A tyrosine projects from a helix at the heart of this binding site, with lysines nearby and a second tyrosine on a strand. The target is a helix-turn-helix domain-containing protein from Bacillota, possibly just one domain of it.

Target sequence: MRKNFYSVKEFYQILNFQVSKTTIYNQIKSGKIPVTYIGNCTLIPGYWVEDFCKRCKIEPVEDKDNG

The starting design is an 85-residue minibinder: MEELKRLLKRRVKEYVSMLENEAKTLEDALNIMIDLFQTMDNIYEKMMKEAGGSPELRKEVEKIEEEMDDIAMRAMDMAAARILQ

Predicted starting complex, target first:
Amino acid sequence: MRKNFYSVKEFYQILNFQVSKTTIYNQIKSGKIPVTYIGNCTLIPGYWVEDFCKRCKIEPVEDKDNG
Amino acid sequence: MEELKRLLKRRVKEYVSMLENEAKTLEDALNIMIDLFQTMDNIYEKMMKEAGGSPELRKEVEKIEEEMDDIAMRAMDMAAARILQ
Repeated sequence: MRKNFYSVKEFYQILNFQVSKTTIYNQIKSGKIPVTYIGNCTLIPGYWVEDFCKRCKIEPVEDKDNG
Repeated sequence: MEELKRLLKRRVKEYVSMLENEAKTLEDALNIMIDLFQTMDNIYEKMMKEAGGSPELRKEVEKIEEEMDDIAMRAMDMAAARILQ
């Protein structure tokens, strides 16, 4: 299932831990990874994550509840 | 291993304090986070080296890594919320 938002931790997991957290925060700083701040959450738009995974041929499936 | 755990917790505490008390802009907070994770990852590497081939010690390092990463990311989230007030 696709999510409307992904946390930074979830994005790191989607990359199978192969991109450092330092790099992810650098990409957020430079604006290459879009983020939205809602409450106490730093969130990456789901459409961006899904599009990124398509371009990189990554399967961003973390869904255990396939209803 | 206990020395590296103490070092890790001390460095994380220092950087979290910087996020809470010194970060005035999102750029400040992101720069702090970049330095924090570089420091944490270096320590994690040393901890894994000390664990060697021990499955029990390696699992312990993985657990500590997850716990400290969560603390760091939550501290960033709280700093960003305060800055954007």

The binder meets the target with its second and third helices. Helix 2 gathers nonpolar side chains around target Tyr25, while acidic residues pair with target Lys9 and Lys21. Below, target residues are always labelled as such, and all others belong to the binder. Each candidate is made from the incumbent, the best design so far, and compared with it. All structures and binding outcomes here are computed, not measured.

## Candidate 1

Problem: Predict the consequence of Met73→Ile for target engagement.

Solution: Engagement is predicted to be weaker. Met73, on helix 3, rests against target Lys9, whereas isoleucine only grazes target Lys9 and Tyr25. The shorter, branched side chain seems to lack the reach this position needs. The starting design remains the incumbent.

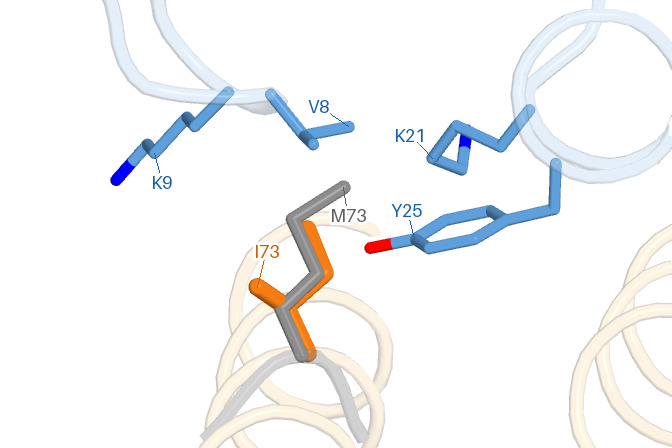
Met73→Ile, with the old side chain in gray, the new one in orange, and target Val8, Lys9, Lys21 and Tyr25 in blue. These views use one predicted model apiece and draw its polar contacts as dashes; some don't hold up in repeat predictions, and the text doesn't count them.

## Candidate 2

Problem: What are Gln38→Ala and Met73→Phe together likely to do to binding?

Solution: They are expected to enhance it. Phe73 keeps the contact with target Lys9 and adds target Val8, Lys21 and Tyr25. On helix 2, Ala38 gives up glutamine's packing against target Thr22 but retains the backbone hydrogen bond. Asp77 also gains a hydrogen bond to the backbone of target Thr42.

The broad ring plausibly fills a space lined partly by the lysines' hydrocarbon stems, although neither substitution is tested alone. Both are carried forward in the new incumbent.

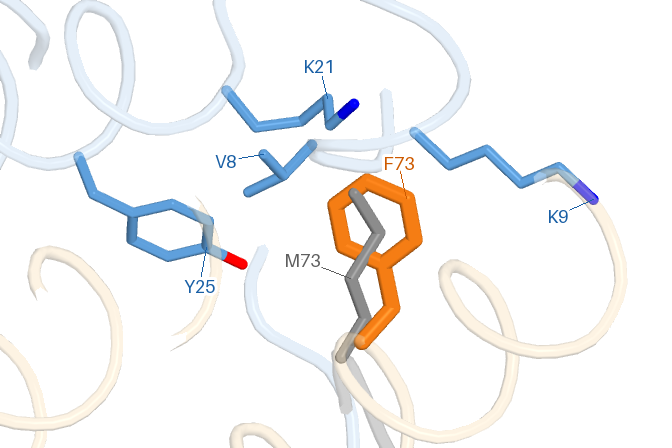
Met73→Phe among target Val8, Lys9, Lys21 and Tyr25.

## Candidate 3

Problem: Does Leu84→Ala weaken or strengthen binding to the target?

Solution: It greatly weakens predicted binding. Leu84, near the end of helix 3, lies against target Tyr37, the tyrosine on the strand. Alanine makes no lasting contact, probably because a single methyl group cannot reach the ring. Leucine stays.

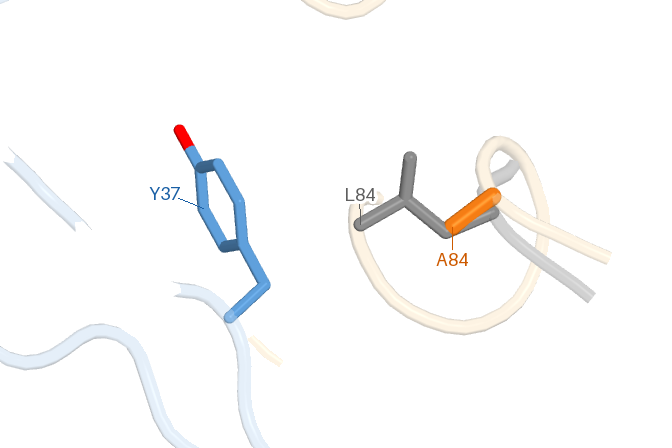
Leu84→Ala beside target Tyr37.

## Candidate 4

Problem: Where does the Met33→Tyr variant land relative to the incumbent?

Solution: It is predicted to land far below it. Met33, on helix 2, packs against target Tyr25. With tyrosine there, the binder cannot be placed reliably on the target, so there are no new contacts to interpret. A rigid ring may not fit where flexible methionine does. The incumbent stands.

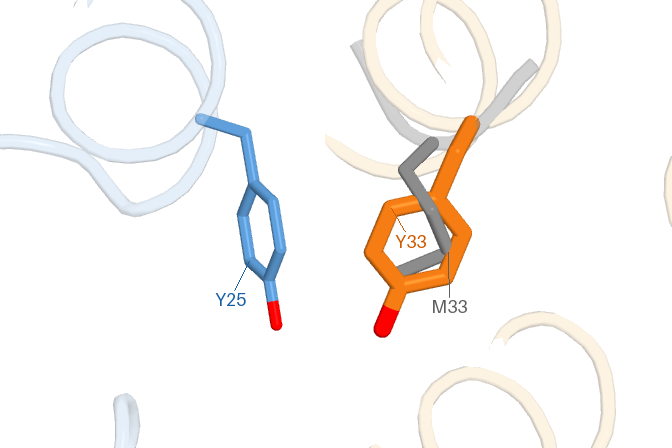
Met33→Tyr next to target Tyr25.

## Candidate 5

Problem: Does Phe37→Tyr confer improved recognition of the target?

Solution: No, modelled recognition worsens sharply. Phe37, on helix 2, sits against target Lys21 and Tyr25, but the tyrosine variant yields no trustworthy bound arrangement. The only addition is a hydroxyl, which suggests that the ring's tip has little room or is a poor place for a polar group. Phenylalanine is retained.

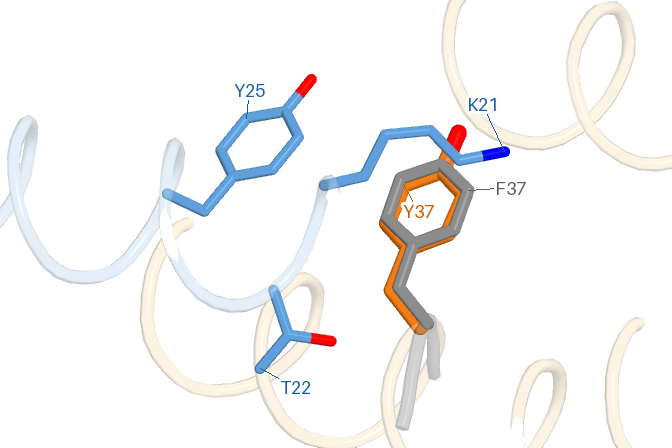
Phe37→Tyr with target Lys21, Thr22 and Tyr25.

## Candidate 6

Problem: How does a binder with Phe73→Met and Leu84→Phe compare with the incumbent?

Solution: It is expected to underperform by a wide margin. In the incumbent, Phe73 touches target Val8, Lys9, Lys21 and Tyr25, and Leu84 touches target Tyr37. With both helix 3 positions changed, the binder's placement becomes uncertain. Removing one ring may leave a gap and adding the other may cause crowding, but the effects cannot be separated. Neither substitution is kept.

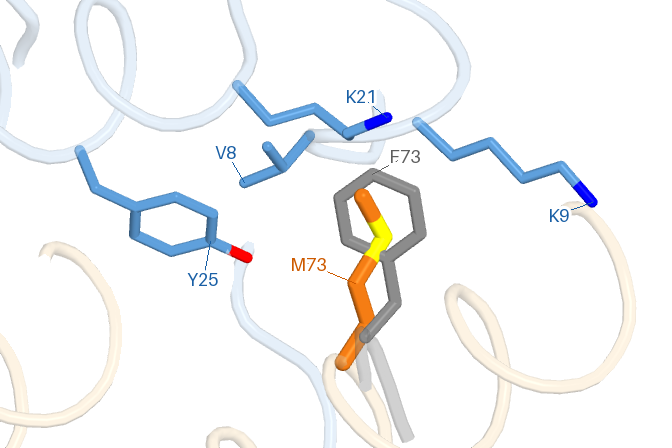
Phe73→Met near target Val8, Lys9, Lys21 and Tyr25.

## Candidate 7

Problem: Predict the consequence of Asp77→Glu for target engagement.

Solution: Much weaker engagement is predicted. From helix 3, Asp77 nestles against target Asn40 and Cys41 and hydrogen-bonds to both the side chain and backbone of target Thr42. Glutamate keeps only the contact with target Asn40, though elsewhere Asn31 gains packing against target Lys29. The charge is unchanged, so the extra methylene probably carries the carboxylate out of hydrogen-bonding position. Aspartate stays.

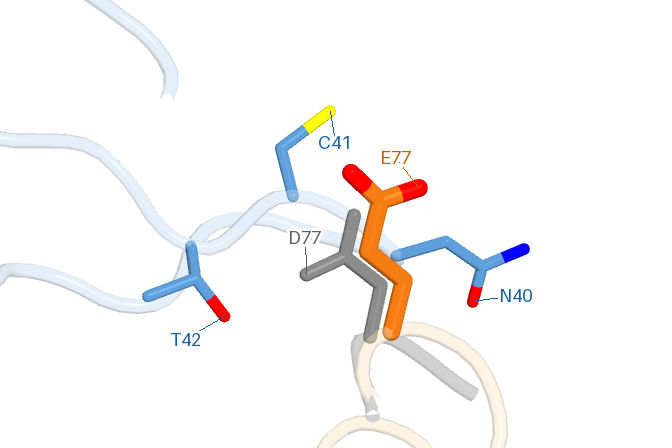
Asp77→Glu alongside target Asn40, Cys41 and Thr42.

## Candidate 8

Problem: What is Met76→Gly likely to do to binding?

Solution: It is predicted to enhance it. Met76, on helix 3, only brushes target Tyr25 and Tyr37, and glycine has no persistent contact. Elsewhere, Glu27 and Asn31 gain packing against target Lys29, while Asp77 loses its contact with target Asn40 and its bond to the backbone of target Thr42.

These mixed changes do not clearly explain the gain, especially as glycine usually destabilizes helices. Removing bulk may let the binder settle differently. Gly76 joins Ala38 and Phe73 in the new incumbent.

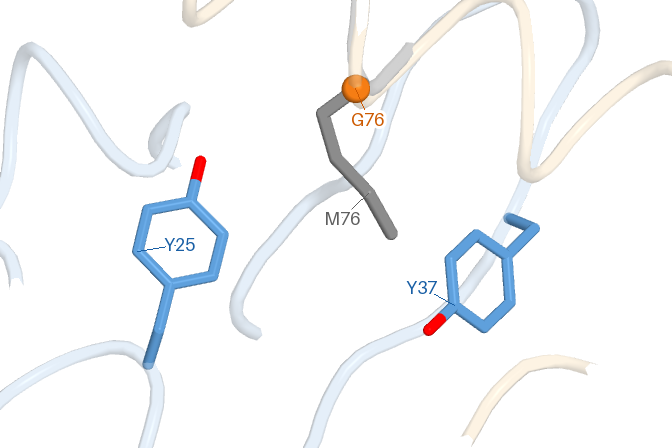
Met76→Gly with target Tyr25 and Tyr37.

## Candidate 9

Problem: Do Leu30→Tyr and Asn31→Glu weaken or strengthen binding to the target?

Solution: Together they weaken computed binding. On helix 2, Tyr30 keeps leucine's contacts with target Ile28 and Lys29 and hydrogen-bonds to target Tyr37, but leaves target Tyr25. Glu31 replaces a hydrogen bond to target Lys29 with a salt bridge, and Ala38 loses its backbone bond to target Thr22. The new polar interactions, which compete with water, may not repay those losses. The incumbent is unchanged.

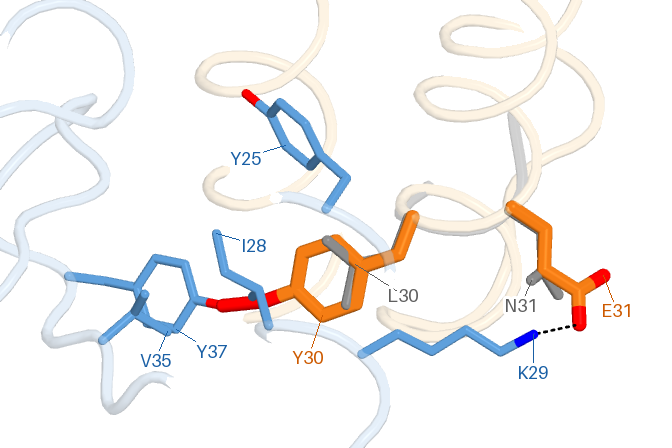
Leu30→Tyr and Asn31→Glu with target Tyr25, Ile28, Lys29 and Tyr37.

## Candidate 10

Problem: Where does the variant with Met33→Asn and Ile34→Val land relative to the incumbent?

Solution: The prediction puts it far below. Asn33 still touches target Tyr25, and Val34 keeps isoleucine's contacts with target Tyr25 and Asn26 while adding target Thr22. Earlier on helix 2, Glu27 and Asn31 stop packing against target Lys29. Smaller side chains, one of them polar, may cover the tyrosine less well, though either substitution could be responsible. Both are dropped.

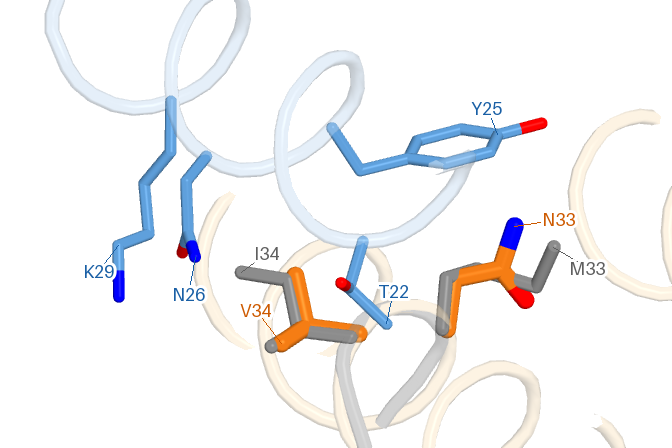
Met33→Asn and Ile34→Val facing target Thr22, Tyr25, Asn26 and Lys29.

## Candidate 11

Problem: Do Glu27→Gln and Ala38→Pro confer improved recognition of the target?

Solution: No, predicted recognition worsens. Gln27 still lies against target Lys29 but lacks a complementary charge. Pro38 touches target Thr22 without alanine's backbone hydrogen bond, and Ile34 gains packing against target Lys29 as Asn31 loses it. Proline, with no amide hydrogen, may distort helix 2, and the lost charge could also matter. The incumbent holds.

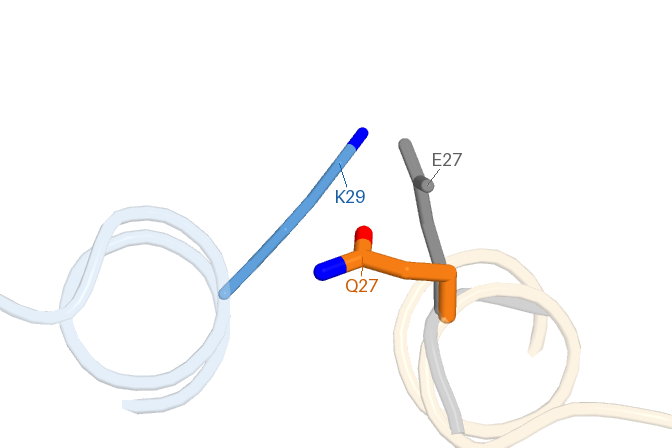
Glu27→Gln beside target Lys29.

## Candidate 12

Problem: Evaluate how Leu26→Trp and Asp70→Glu affect this binder compared with the incumbent.

Solution: It is predicted to underperform badly. On helix 2, Trp26 preserves leucine's packing against target Tyr37, adds a hydrogen bond to it and reaches target Ile28. On helix 3, Glu70 maintains aspartate's salt bridge to target Lys9. Only the packing of Asn31 against target Lys29 disappears, so the contacts do not account for so large a drop. Neither substitution is carried forward.

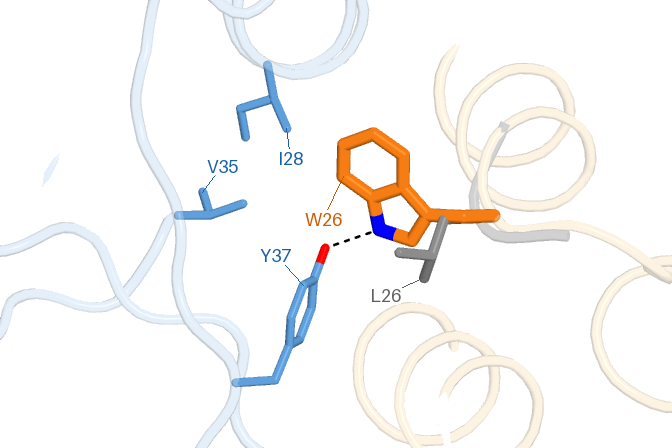
Leu26→Trp near target Ile28, Val35 and Tyr37.

## Candidate 13

Problem: Predict the consequence of Phe37→Ala for target engagement.

Solution: Weaker engagement is expected. Alanine still touches target Lys21 and picks up target Thr22, but loses the ring's contact with target Tyr25. Phe73 gains target Tyr12, while Asn31 stops packing against target Lys29. The penalty is milder than tyrosine's was against an earlier incumbent, hinting that a gap here is easier to accommodate than an added hydroxyl. Phe37 stays.

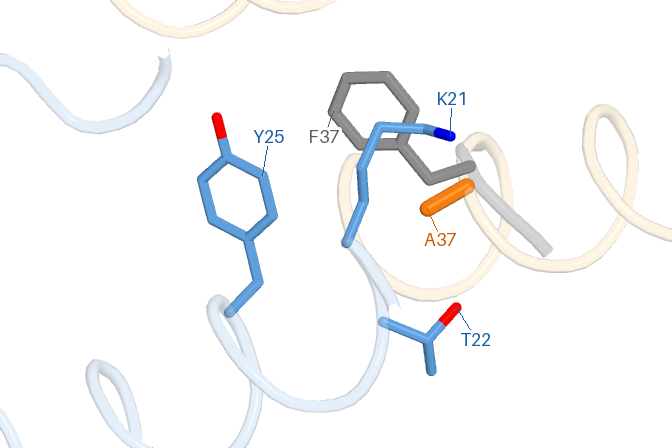
Phe37→Ala opposite target Lys21, Thr22 and Tyr25.

## Candidate 14

Problem: What is Ala80→Gly likely to do to binding?

Solution: It is predicted to diminish it. Ala80, on helix 3, presses against target Tyr37, which glycine scarcely reaches. Unlike Met76, this residue is in firm contact with the target, which may be why glycine is costly here. Added helix flexibility could contribute too. Alanine is retained.

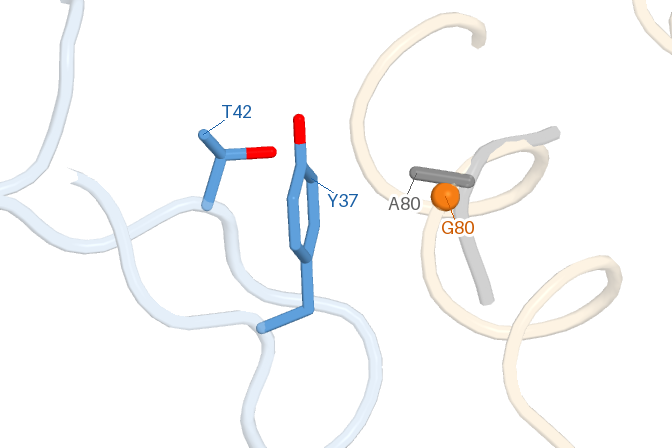
Ala80→Gly with target Tyr37 and Thr42.

## Candidate 15

Problem: Do Asn31→Gln and Ile34→Leu weaken or strengthen binding to the target?

Solution: They weaken modelled binding severely. Asn31 packs against target Lys29 and hydrogen-bonds to it, whereas the longer glutamine makes only glancing contact. Leu34 keeps target Tyr25 and Asn26 and adds target Thr22. The lost hydrogen bond is one possible cause and the altered branching at position 34 another. Both helix 2 substitutions are discarded.

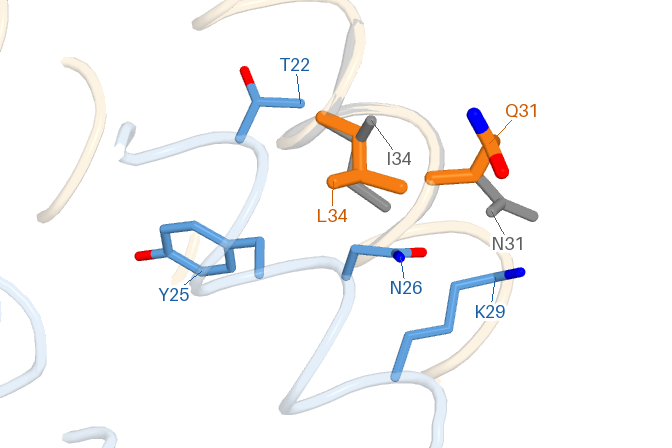
Asn31→Gln and Ile34→Leu alongside target Thr22, Tyr25, Asn26 and Lys29.

## Candidate 16

Problem: Where does the variant with Ile34→His and Asp77→Asn land relative to the incumbent?

Solution: Its computed standing is far lower. His34 touches target Thr22 and Asn26 but gives up isoleucine's contact with target Tyr25. Asn77 still hydrogen-bonds to target Thr42, though its packing shifts from target Cys41 to target Asn40. Glu27 also parts from target Lys29. Poorer nonpolar cover for the tyrosine, the missing charge at position 77, or both may be responsible. The incumbent remains.

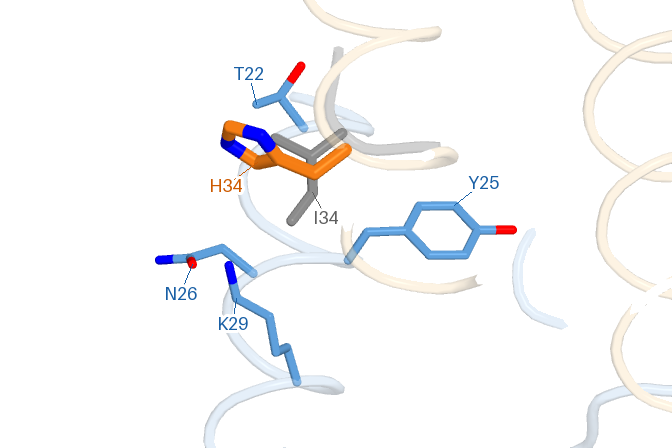
Ile34→His among target Thr22, Tyr25, Asn26 and Lys29.

## Candidate 17

Problem: Do Phe37→Leu and Glu65→Asp confer improved recognition of the target?

Solution: No, recognition is predicted to become much worse. Leu37 preserves contact with target Lys21 and Tyr25. On helix 3, however, the shorter Asp65 hardly reaches target Lys21, losing glutamate's salt bridge, and Asp41 loses its bridge to the same lysine. Glu27 and Asn31 also stop packing against target Lys29. Disrupted charge pairing is a plausible cause, though leucine may share the blame. Neither is kept.

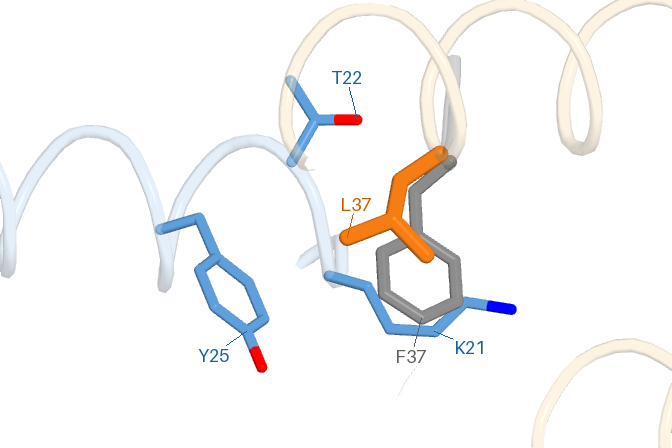
Phe37→Leu near target Lys21, Thr22 and Tyr25.

## Candidate 18

Problem: How does a binder with Phe37→Tyr and Tyr44→Lys compare with the incumbent?

Solution: It is expected to fall far short. The new tyrosine keeps phenylalanine's contacts with target Lys21 and Tyr25. Further along helix 2, Tyr44 only skims target Lys21, and Lys44 makes no stable contact. Asp41 loses its salt bridge to target Lys21, perhaps because the new lysine competes for it. Yet Phe37→Tyr alone is already very costly in an earlier design, so lysine need not be the cause. The incumbent stands.

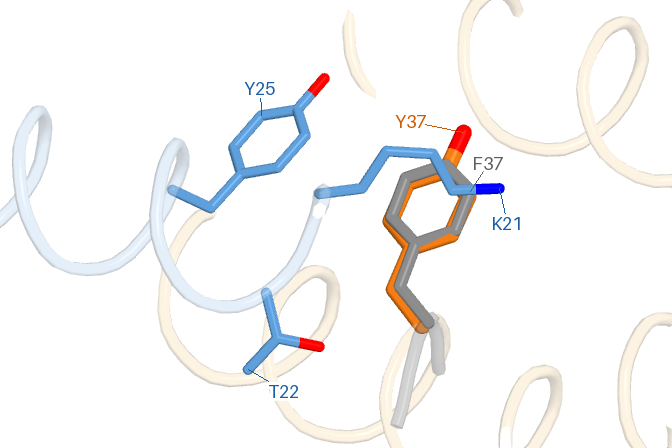
Phe37→Tyr facing target Lys21, Thr22 and Tyr25.

## What this target wants

The best design is candidate 8, carrying Gln38→Ala, Met73→Phe and Met76→Gly. It is predicted to be far better than the start, and its interface is modelled with confidence.

Final sequence: MEELKRLLKRRVKEYVSMLENEAKTLEDALNIMIDLFATMDNIYEKMMKEAGGSPELRKEVEKIEEEMDDIAFRAGDMAAARILQ

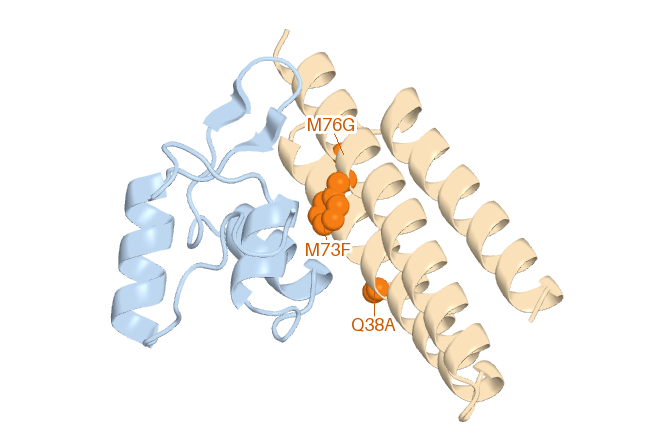
The final complex, with the target in pale blue, the binder in pale orange and side chains that differ from the start as orange spheres.

The predictions favor closely fitted nonpolar cover for both of the site's main tyrosines. Leu30, Met33, Ile34, Phe37 and Phe73 surround target Tyr25, while Leu26, Ala80 and Leu84 meet target Tyr37. Phenylalanine is preferred at position 37, and apparently at 73, where its gain comes together with Ala38. Position 76, which contributes little contact, fares better without its methionine side chain.

The favored polar partners have the right length as well as suitable chemistry: Asp41, Glu65 and Asp69 for target Lys21, Asp70 for target Lys9, Asn31 for target Lys29, and Asp77 for target Thr42. Of these, only Asp77 is tested alone.

The predictions argue against tyrosine at positions 33 and 37, isoleucine at 73, trimming the side chains at 37, 80 or 84, and lengthening Asp77. They favor preserving fit over merely adding contacts, since even a conservative substitution can carry a large predicted cost.